# Fitting an antibody to a charged and greasy surface

The target, a DUF3757 domain-containing protein from Candidatus Fukatsuia, posed a problem of mixed chemistry. Leucines and valines offered a nonpolar surface, but they lay among arginines, lysines and a few acids. An antibody Fv had to cover that surface without burying charges unpaired.

Target sequence: MKVSHALFMIVSYMSVTSSWAIDGSCPPSSQITKQCNDKECTYTATYPPEGLGWTSARQRKENLDNSRPELNFKEAIILIDKKVAPFVCVYSSAGYDNKDLRLLVSSPVKSTVNKDSNHWKENKQLNRWSCVDSDPASCVFEYSQ

Starting design: VH: QVQLVQSGAEVKKPGASVKVSCKASGYTLTSHAISWVRQAPGQGLEWMGVIWLKDLTHYAQKLQGRVTMTTDTSTSTAYMELRSLRSDDTAVYYCARFELDGFDVWGQGTTVTVSS VL: DIQMTQSPSSLSASVGDRVTITCRASEDVMFFLSWYQQKPGKAPKLLIYAADSLETGVPSRFSGSGSGTDFTLTISSLQPEDFATYYCQQTTSDFTFGQGTKLEIK

This is the structural model for those sequences.
Amino acid sequence: MKVSHALFMIVSYMSVTSSWAIDGSCPPSSQITKQCNDKECTYTATYPPEGLGWTSARQRKENLDNSRPELNFKEAIILIDKKVAPFVCVYSSAGYDNKDLRLLVSSPVKSTVNKDSNHWKENKQLNRWSCVDSDPASCVFEYSQ
Amino acid sequence: QVQLVQSGAEVKKPGASVKVSCKASGYTLTSHAISWVRQAPGQGLEWMGVIWLKDLTHYAQKLQGRVTMTTDTSTSTAYMELRSLRSDDTAVYYCARFELDGFDVWGQGTTVTVSS
Amino acid sequence: DIQMTQSPSSLSASVGDRVTITCRASEDVMFFLSWYQQKPGKAPKLLIYAADSLETGVPSRFSGSGSGTDFTLTISSLQPEDFATYYCQQTTSDFTFGQGTKLEIK
């Protein structure tokens, strides 16, 4: 858990329940599962945090590496002033046409821009916040339910 | 299989309101957002708004204040009501299911004619 | 609001041609871009989602590319049934559409 959110996390860690903005982060690779039907696969995770659903876009099987390469967290992205698609989690996946895997929040969730200047860099040209780290727990964002 | 079936054509006078229904079948209505899109004769597609579970809505800025979107889960039906109709509201109105990054299932469309 | 500008507004092409339609967003939409085909009197049909992902049942001659603000729909070998109007759409806030591109078969 990153110290940069210590002041906020202390309040939410100890006792504050429910009515405040909640800290979240991208799922660690170990929490991501692959689910397939005859033609397509999706990648999903149920946390962190508990109650937040994550899913990838549908992936056609002919575009997927059939092996199960380890996914490595690469980057978290916050789209500035976007109400529907606020968070994107990016993972490297060797062998799938060198395409990164992208996870989205799958449930309706009100989101707020999270900026911790110690871990997030603003890209003003693309109007995004980006957090590049090998550990998704370093890229903490805020949201509300 | 998965279908959205809309109510029939409507003819209205300026100043009236219209409420279009969109009945979902083949999936659970609350599992996806429903969006509404209209198309005036000879024109492109115009997004109107979207509704999620618990009547969480987001409307196009142009229509804010004139449009209300609702759902009735007991009948698996979404509704769009447009008030204070004008002649330039004449269009085909579509409901569509929002599936992640696209509208994958569309209703057949409902023609609304506002005649002066 | 995010404006989506398609180019060209219309074009004519022959069967077998490679056709390219572009879409520009007024601000970053990352990969949240979809393409639709609409034939007269019919509801739109989803072709491409997430900028470059082909919807189930859509022929492989259709492809999408781009990210951020600039996007392209390509038809690699035009067929007679591809006569239609094509729309791009972003889904990051309002779900605004481009103005459409009418593709006429020569």
């Amino acid at each position: 858990m990153k110290v940069s959110h210590a002041l906020f996390m202390i309040v939410s860690y100890m006792s504050v329940t429910s009515s405040w903005a909640i800290d979240g982060s991208c799922p660690p690779s170990s929490q991501i599962t692959k689910q397939c039907n005859d033609k397509e696969c999706t990648y999903t995770a149920t946390y962190p945090p508990e109650g937040l659903g994550w899913t990838s876009a549908r992936q056609r099987k002919e575009n997927l590496d059939n092996s199960r390469p380890e996914l490595n967290f690469k980057e978290a992205i916050i789209l500035i002033d976007k109400k529907v698609a606020p968070f994107v989690c990016v993972y490297s996946s060797a062998g799938y046409d060198n395409k990164d895997l992208r996870l989205l929040v799958s449930s309706p969730v009100k989101s707020t821009v999270n900026k911790d200047s110690n871990h997030w860099k603003e890209n003003k040209q693309l109007n995004r916040w980006s957090c590049v780290d090998s550990d998704p727990a370093s890229c903490v964002f805020e949201y509300s339910q | 299989q998965v279908q959205l079936v809309q109510s029939g054509a409507e003819v209205k006078k300026p100043g009236a309101s219209v409420k279009v229904s969109c009945k979902a079948s083949g999936y659970t209505l609350t599992s996806h957002a429903i969006s509404w899109v209209r198309q005036a004769p000879g024109q492109g597609l115009e997004w109107m708004g979207v509704i999620w579970l618990k009547d969480l809505t987001h409307y196009a800025q142009k229509l804010q204040g004139r449009v209300t979107m609702t759902t009735d889960t007991s009948t698996s039906t979404a509704y769009m009501e447009l008030r204070s109709l004008r002649s330039d509201d004449t269009a085909v109105y579509y409901c569509a299911r929002f599936e992640l990054d696209g509208f994958d299932v569309w209703g057949q469309g409902t023609t609304v004619t506002v005649s002066s | 609001d995010i404006q989506m500008t398609q180019s060209p507004s219309s074009l004519s092409a022959s069967v077998g041609d490679r056709v390219t339609i572009t879409c520009r967003a007024s601000e970053d939409v990352m990969f949240f871009l979809s393409w639709y085909q609409q034939k007269p009197g019919k509801a739109p049909k989803l072709l491409i989602y997430a900028a470059d992902s082909l919807e189930t049942g859509v022929p492989s001659r259709f492809s999408g590319s781009g990210s951020g603000t600039d996007f392209t729909l390509t038809i690699s070998s035009l067929q007679p049934e591809d006569f239609a109007t094509y729309y791009c759409q972003q889904t990051t806030s309002d779900f605004t559409f481009g103005q459409g591109t009418k593709l006429e078969i020569k």

Every structure and binding change described here was computed by modelling each variant's interface, and none was measured. Numbering runs sequentially along each chain. Antibody residues are labelled heavy-chain or light-chain, and all others belong to the target.

## 1. Heavy-chain Phe98 to tyrosine

Introducing tyrosine in place of heavy-chain Phe98 raised the predicted affinity. Both rings only grazed target Val84 from CDR-H3, so the contacts left the gain unexplained. This mutant became the working design.

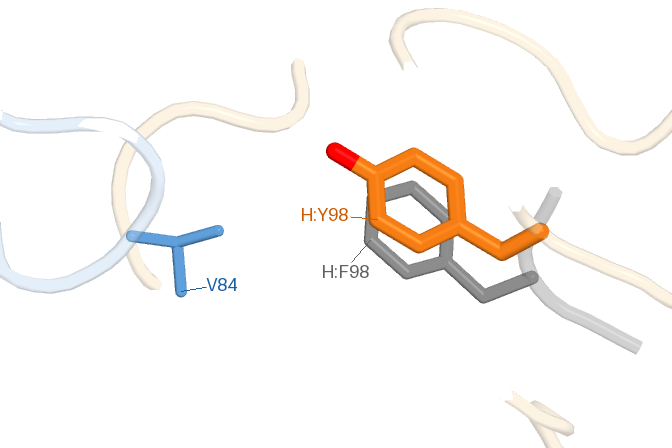
Heavy-chain Phe98 (gray) and its tyrosine replacement (orange) are shown with target Val84 (blue). These views use one predicted model apiece and draw its polar contacts as dashes; a bond that most other predictions lack is treated as absent in the text.

## 2. Light-chain Thr92 to tyrosine

With tyrosine in place of light-chain Thr92, the complex showed improved binding in the model. In CDR-L3, threonine had rested against target Lys82 and made backbone hydrogen bonds with Lys83 and Val84. Tyrosine bonded backbone to backbone with Lys82, packed against Leu79 and Arg128, and hydrogen-bonded to Arg128 and the Leu126 backbone.

A ring tipped with a hydroxyl plausibly suited this partly greasy, partly polar patch. The pose also shifted, bringing heavy-chain Ala33 onto Val84 and separating light-chain Glu27 from Lys82, so the gain may not have been purely local. The mutation was kept.

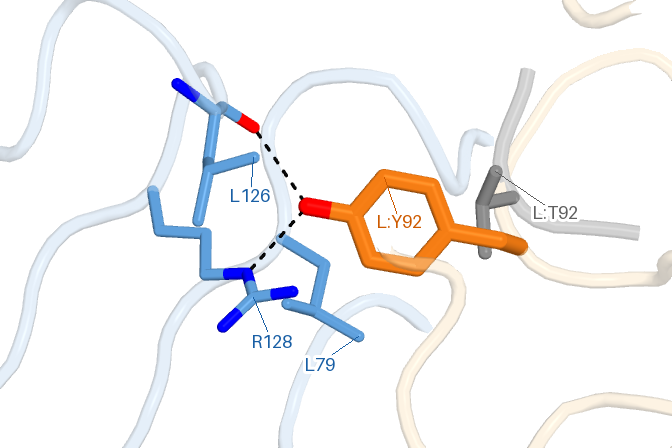
Tyrosine in place of light-chain Thr92 is shown with target Leu79, Leu126 and Arg128, the old binder overlaid on the new pose.

## 3. Heavy-chain Leu53 to tyrosine

The mutant with tyrosine in place of heavy-chain Leu53 was expected to bind less avidly than the working design. From CDR-H2, leucine had touched target Pro108, Val109, Lys110 and Gln145. Tyrosine added hydrogen bonds to Ser19 and the Gln145 backbone but left Pro108 and Val109, while heavy-chain Trp52 lost its bond to the Val109 backbone. The new polar contacts apparently could not repay the lost fit, and leucine stayed.

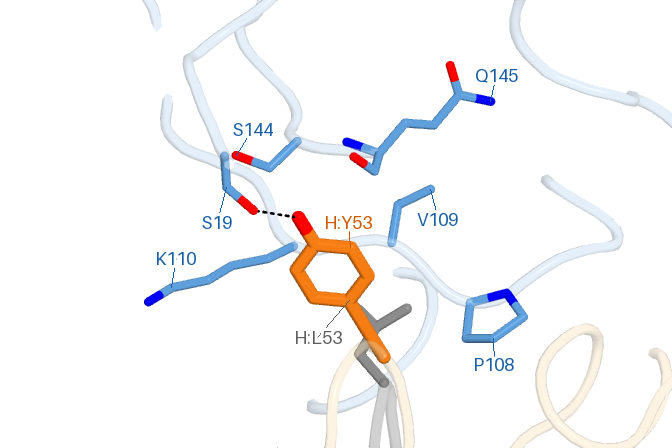
Tyrosine in place of heavy-chain Leu53 is shown with target Ser19, Pro108, Val109, Lys110 and Gln145.

## 4. Heavy-chain His58 to aspartate

Putting aspartate in place of heavy-chain His58 brought a large predicted loss of binding. Histidine had leaned on target Lys83 from CDR-H2, and aspartate added a salt bridge to it. However, heavy-chain Ala33 and Trp52 lost contacts along the target's loops, and light-chain Glu27 came close to the like-charged Asp81. These costs probably outweighed the ion pair, and the mutation was dropped.

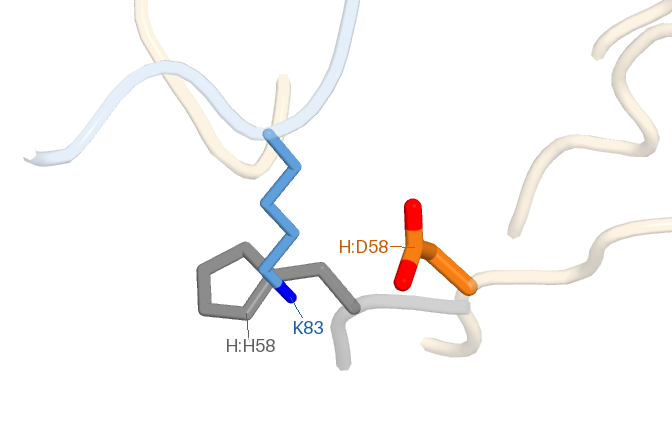
Aspartate in place of heavy-chain His58 is shown with target Lys83.

## 5. Heavy-chain Lys54 and light-chain Ala50 to glutamate

Glutamates in place of heavy-chain Lys54 and light-chain Ala50 together helped predicted binding. Neither residue at heavy-chain position 54 held a steady target contact. In CDR-L2, alanine had only brushed target Ala57, whereas the longer, negative glutamate formed a salt bridge with Arg102. That pairing was a plausible contributor, but neither mutation was tested alone. Both entered the working design.

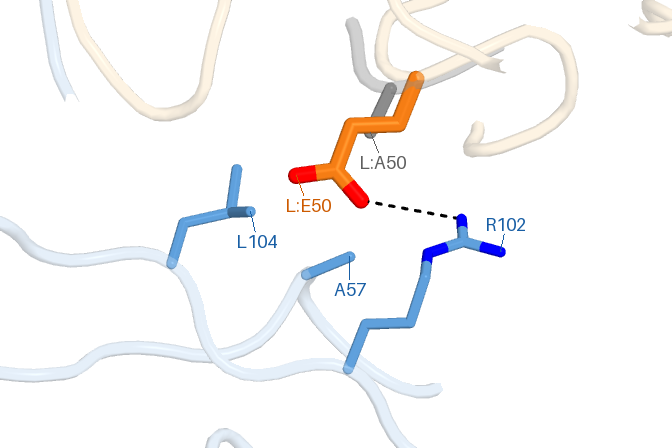
Glutamate in place of light-chain Ala50 is shown with target Ala57, Arg102 and Leu104.

## 6. Heavy-chain His58 to glutamate

Introducing glutamate in place of heavy-chain His58 lowered the computed affinity. Glutamate scarcely reached target Lys83, on which histidine had rested. Heavy-chain Val50 also left Val84, and light-chain Asp28 and Tyr92 loosened their hold on Arg128. Both acids had now fared poorly here, suggesting that negative charge unsettled this region despite the nearby lysine. Histidine remained.

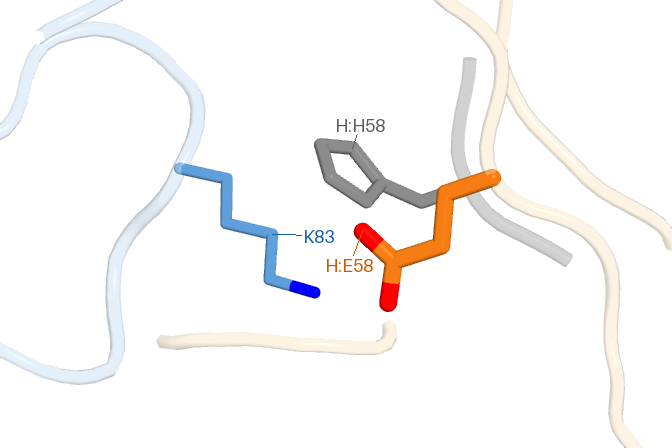
Glutamate in place of heavy-chain His58 is shown with target Lys83.

## 7. Heavy-chain Leu100 to histidine

With histidine in place of heavy-chain Leu100, modelled binding was essentially unchanged. The CDR-H3 leucine had touched target Thr55. Histidine also reached Ser56, Ala57 and Leu104, and hydrogen-bonded to Thr55 and the Ala57 backbone. Removing water from the polar ring may have offset these additions. Leucine was retained.

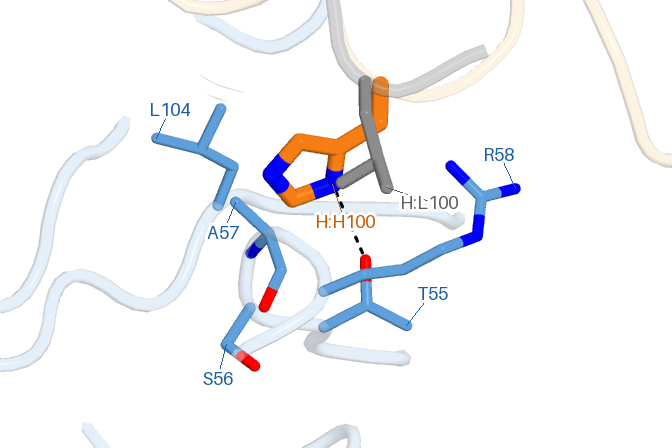
Histidine in place of heavy-chain Leu100 is shown with target Thr55, Ser56, Ala57 and Leu104.

## 8. Light-chain Met30 to lysine and Glu50 to isoleucine

The mutant with lysine in place of light-chain Met30 and isoleucine in place of light-chain Glu50 was predicted to bind far less avidly. The CDR-L1 methionine had lain against target Leu79 and Arg128, whereas lysine bonded to the Leu126 backbone instead. Isoleucine traded the Arg102 salt bridge for contact with Leu104. The pose moved, and light-chain Asp28 lost Arg128.

Together the mutations added positive charge and removed negative charge beside arginines, a likely mismatch, though the blame could not be divided. Neither was kept.

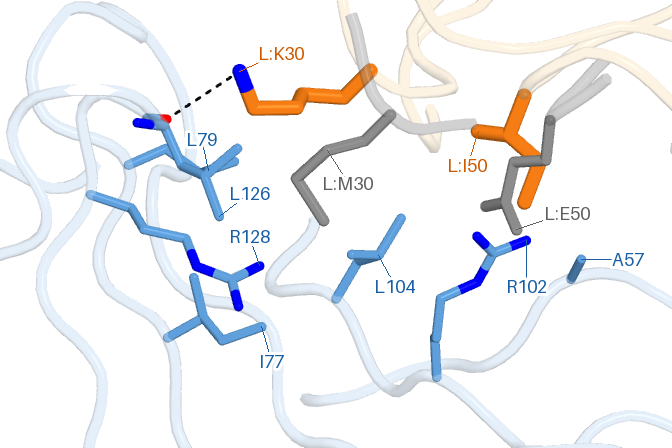
Lysine in place of light-chain Met30 and isoleucine in place of light-chain Glu50 are shown with target Leu79, Arg102, Leu104, Leu126 and Arg128.

## 9. Light-chain Phe31 to tryptophan

Placing tryptophan at light-chain Phe31 produced no real change in predicted binding. The larger CDR-L1 ring stayed on target Arg102 but exchanged Leu104 for Val88, while light-chain Tyr92 lost Leu79. The extra bulk seemed mainly to redistribute the packing, and phenylalanine stayed.

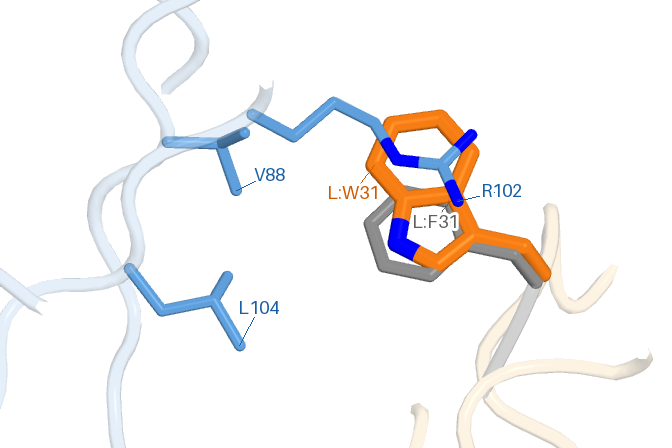
Tryptophan in place of light-chain Phe31 is shown with target Val88, Arg102 and Leu104.

## 10. Light-chain Ser53 to glutamine

Glutamine in place of light-chain Ser53 neither helped nor hurt computed binding. The longer CDR-L2 side chain settled against target Ala57, which serine had only skimmed. So small a surface probably offered little reward, and the mutation was set aside.

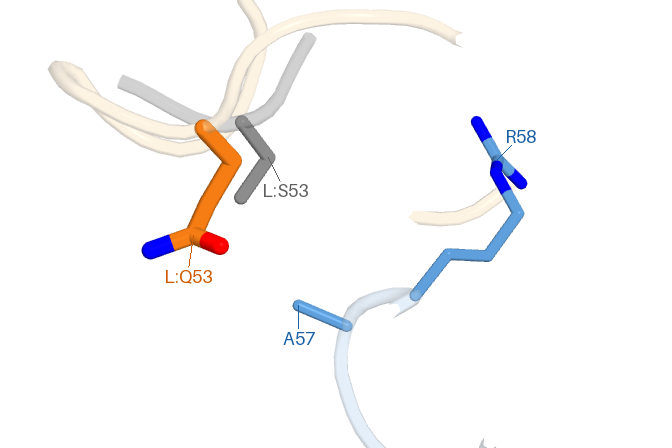
Glutamine in place of light-chain Ser53 is shown with target Ala57 and Arg58.

## 11. Light-chain Asp28 to asparagine

Introducing asparagine in place of light-chain Asp28 lowered the predicted affinity. The CDR-L1 aspartate had held target Arg128 through a salt bridge and a backbone hydrogen bond. Asparagine merely rested on Leu126, and light-chain Tyr92 lost Arg128 too. Since the two side chains are similar in size, charge was probably what mattered. Aspartate was retained.

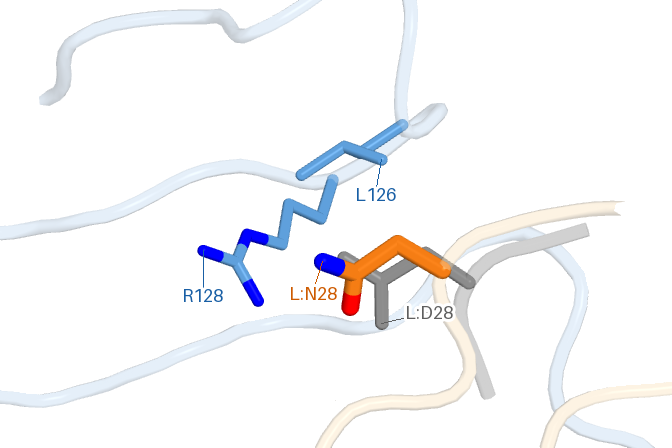
Asparagine in place of light-chain Asp28 is shown with target Leu126 and Arg128.

## 12. Light-chain Thr56 to serine

With serine in place of light-chain Thr56, the complex showed about the same modelled binding. Both CDR-L2 residues hydrogen-bonded to target Glu40, suggesting that threonine's methyl group contributed little. The working design kept threonine.

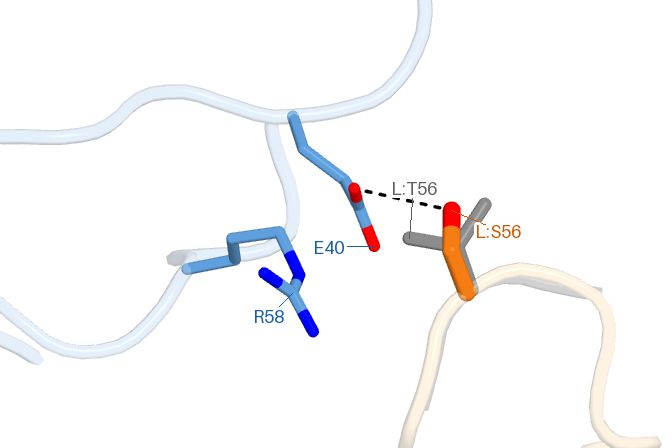
Serine in place of light-chain Thr56 is shown with target Glu40 and Arg58.

## 13. Heavy-chain His58 to leucine and light-chain Leu54 to aspartate

The mutant with leucine in place of heavy-chain His58 and aspartate in place of light-chain Leu54 was expected to bind much as the working design did. The new leucine preserved contact with target Lys83. In CDR-L2, aspartate turned a glancing contact with Arg60 into a salt bridge. Either both effects were small or they cancelled, and neither mutation was adopted.

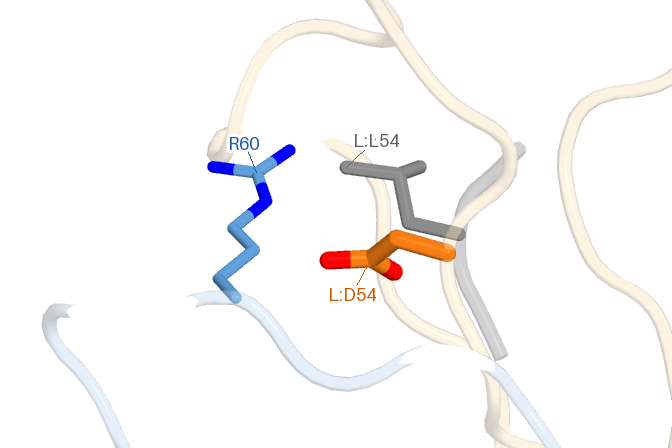
Aspartate in place of light-chain Leu54 is shown with target Arg60.

## 14. Heavy-chain Tyr98 to phenylalanine

Restoring phenylalanine in place of heavy-chain Tyr98 made no clear difference to predicted binding. By now tyrosine packed against target Val84 and hydrogen-bonded to Lys82, and phenylalanine preserved only the packing. The hydroxyl therefore seemed dispensable in this setting, despite its earlier benefit. Tyrosine stayed.

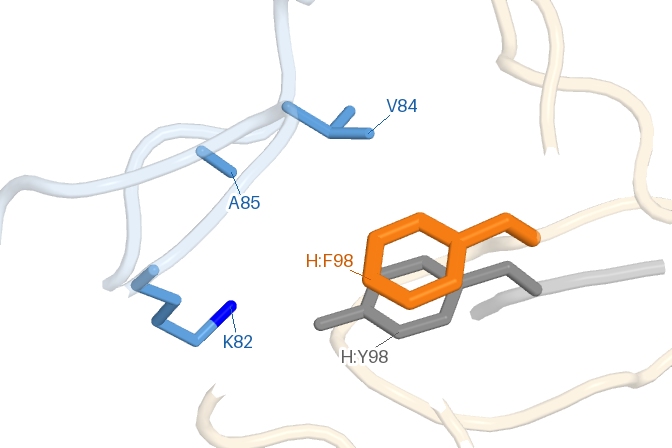
Phenylalanine in place of heavy-chain Tyr98 is shown with target Lys82, Val84 and Ala85.

## What the target wanted from a binder

The best design was mutant 5, carrying heavy-chain Glu54 and Tyr98 with light-chain Glu50 and Tyr92. It was predicted to bind far better than the starting design, with a confidently modelled interface.

Final design: VH: QVQLVQSGAEVKKPGASVKVSCKASGYTLTSHAISWVRQAPGQGLEWMGVIWLEDLTHYAQKLQGRVTMTTDTSTSTAYMELRSLRSDDTAVYYCARYELDGFDVWGQGTTVTVSS VL: DIQMTQSPSSLSASVGDRVTITCRASEDVMFFLSWYQQKPGKAPKLLIYEADSLETGVPSRFSGSGSGTDFTLTISSLQPEDFATYYCQQTYSDFTFGQGTKLEIK

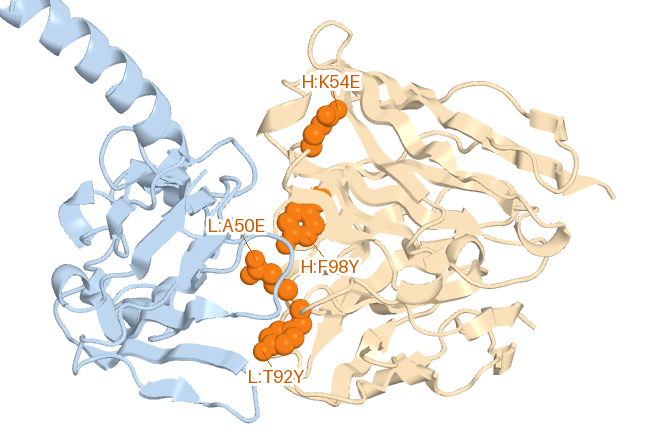
The final complex shows the target in pale blue, the binder in pale orange and the side chains that differ from the start as orange spheres.

The predictions favored acids facing the target's arginines. The clearest case was light-chain Asp28 at Arg128, supported by light-chain Tyr92, whose ring also covered Leu79. Light-chain Glu50 paired with Arg102, although its benefit was never isolated. Light-chain Glu55 met Arg58 and heavy-chain Asp101 met Lys82, but neither was varied.

Among these charges, the favored design kept nonpolar packing. Light-chain Met30, Phe31 and Phe32 covered the Leu79 and Leu104 patch, heavy-chain Trp52 and Leu53 lay on Pro108, and an aromatic ring at heavy-chain position 98 met Val84.

The predictions argued against acids at heavy-chain position 58, tyrosine at heavy-chain position 53, neutralizing light-chain Asp28, and combining lysine at light-chain position 30 with isoleucine at position 50. New hydrogen bonds or salt bridges were no guarantee of a predicted gain, especially when they came at the expense of existing packing.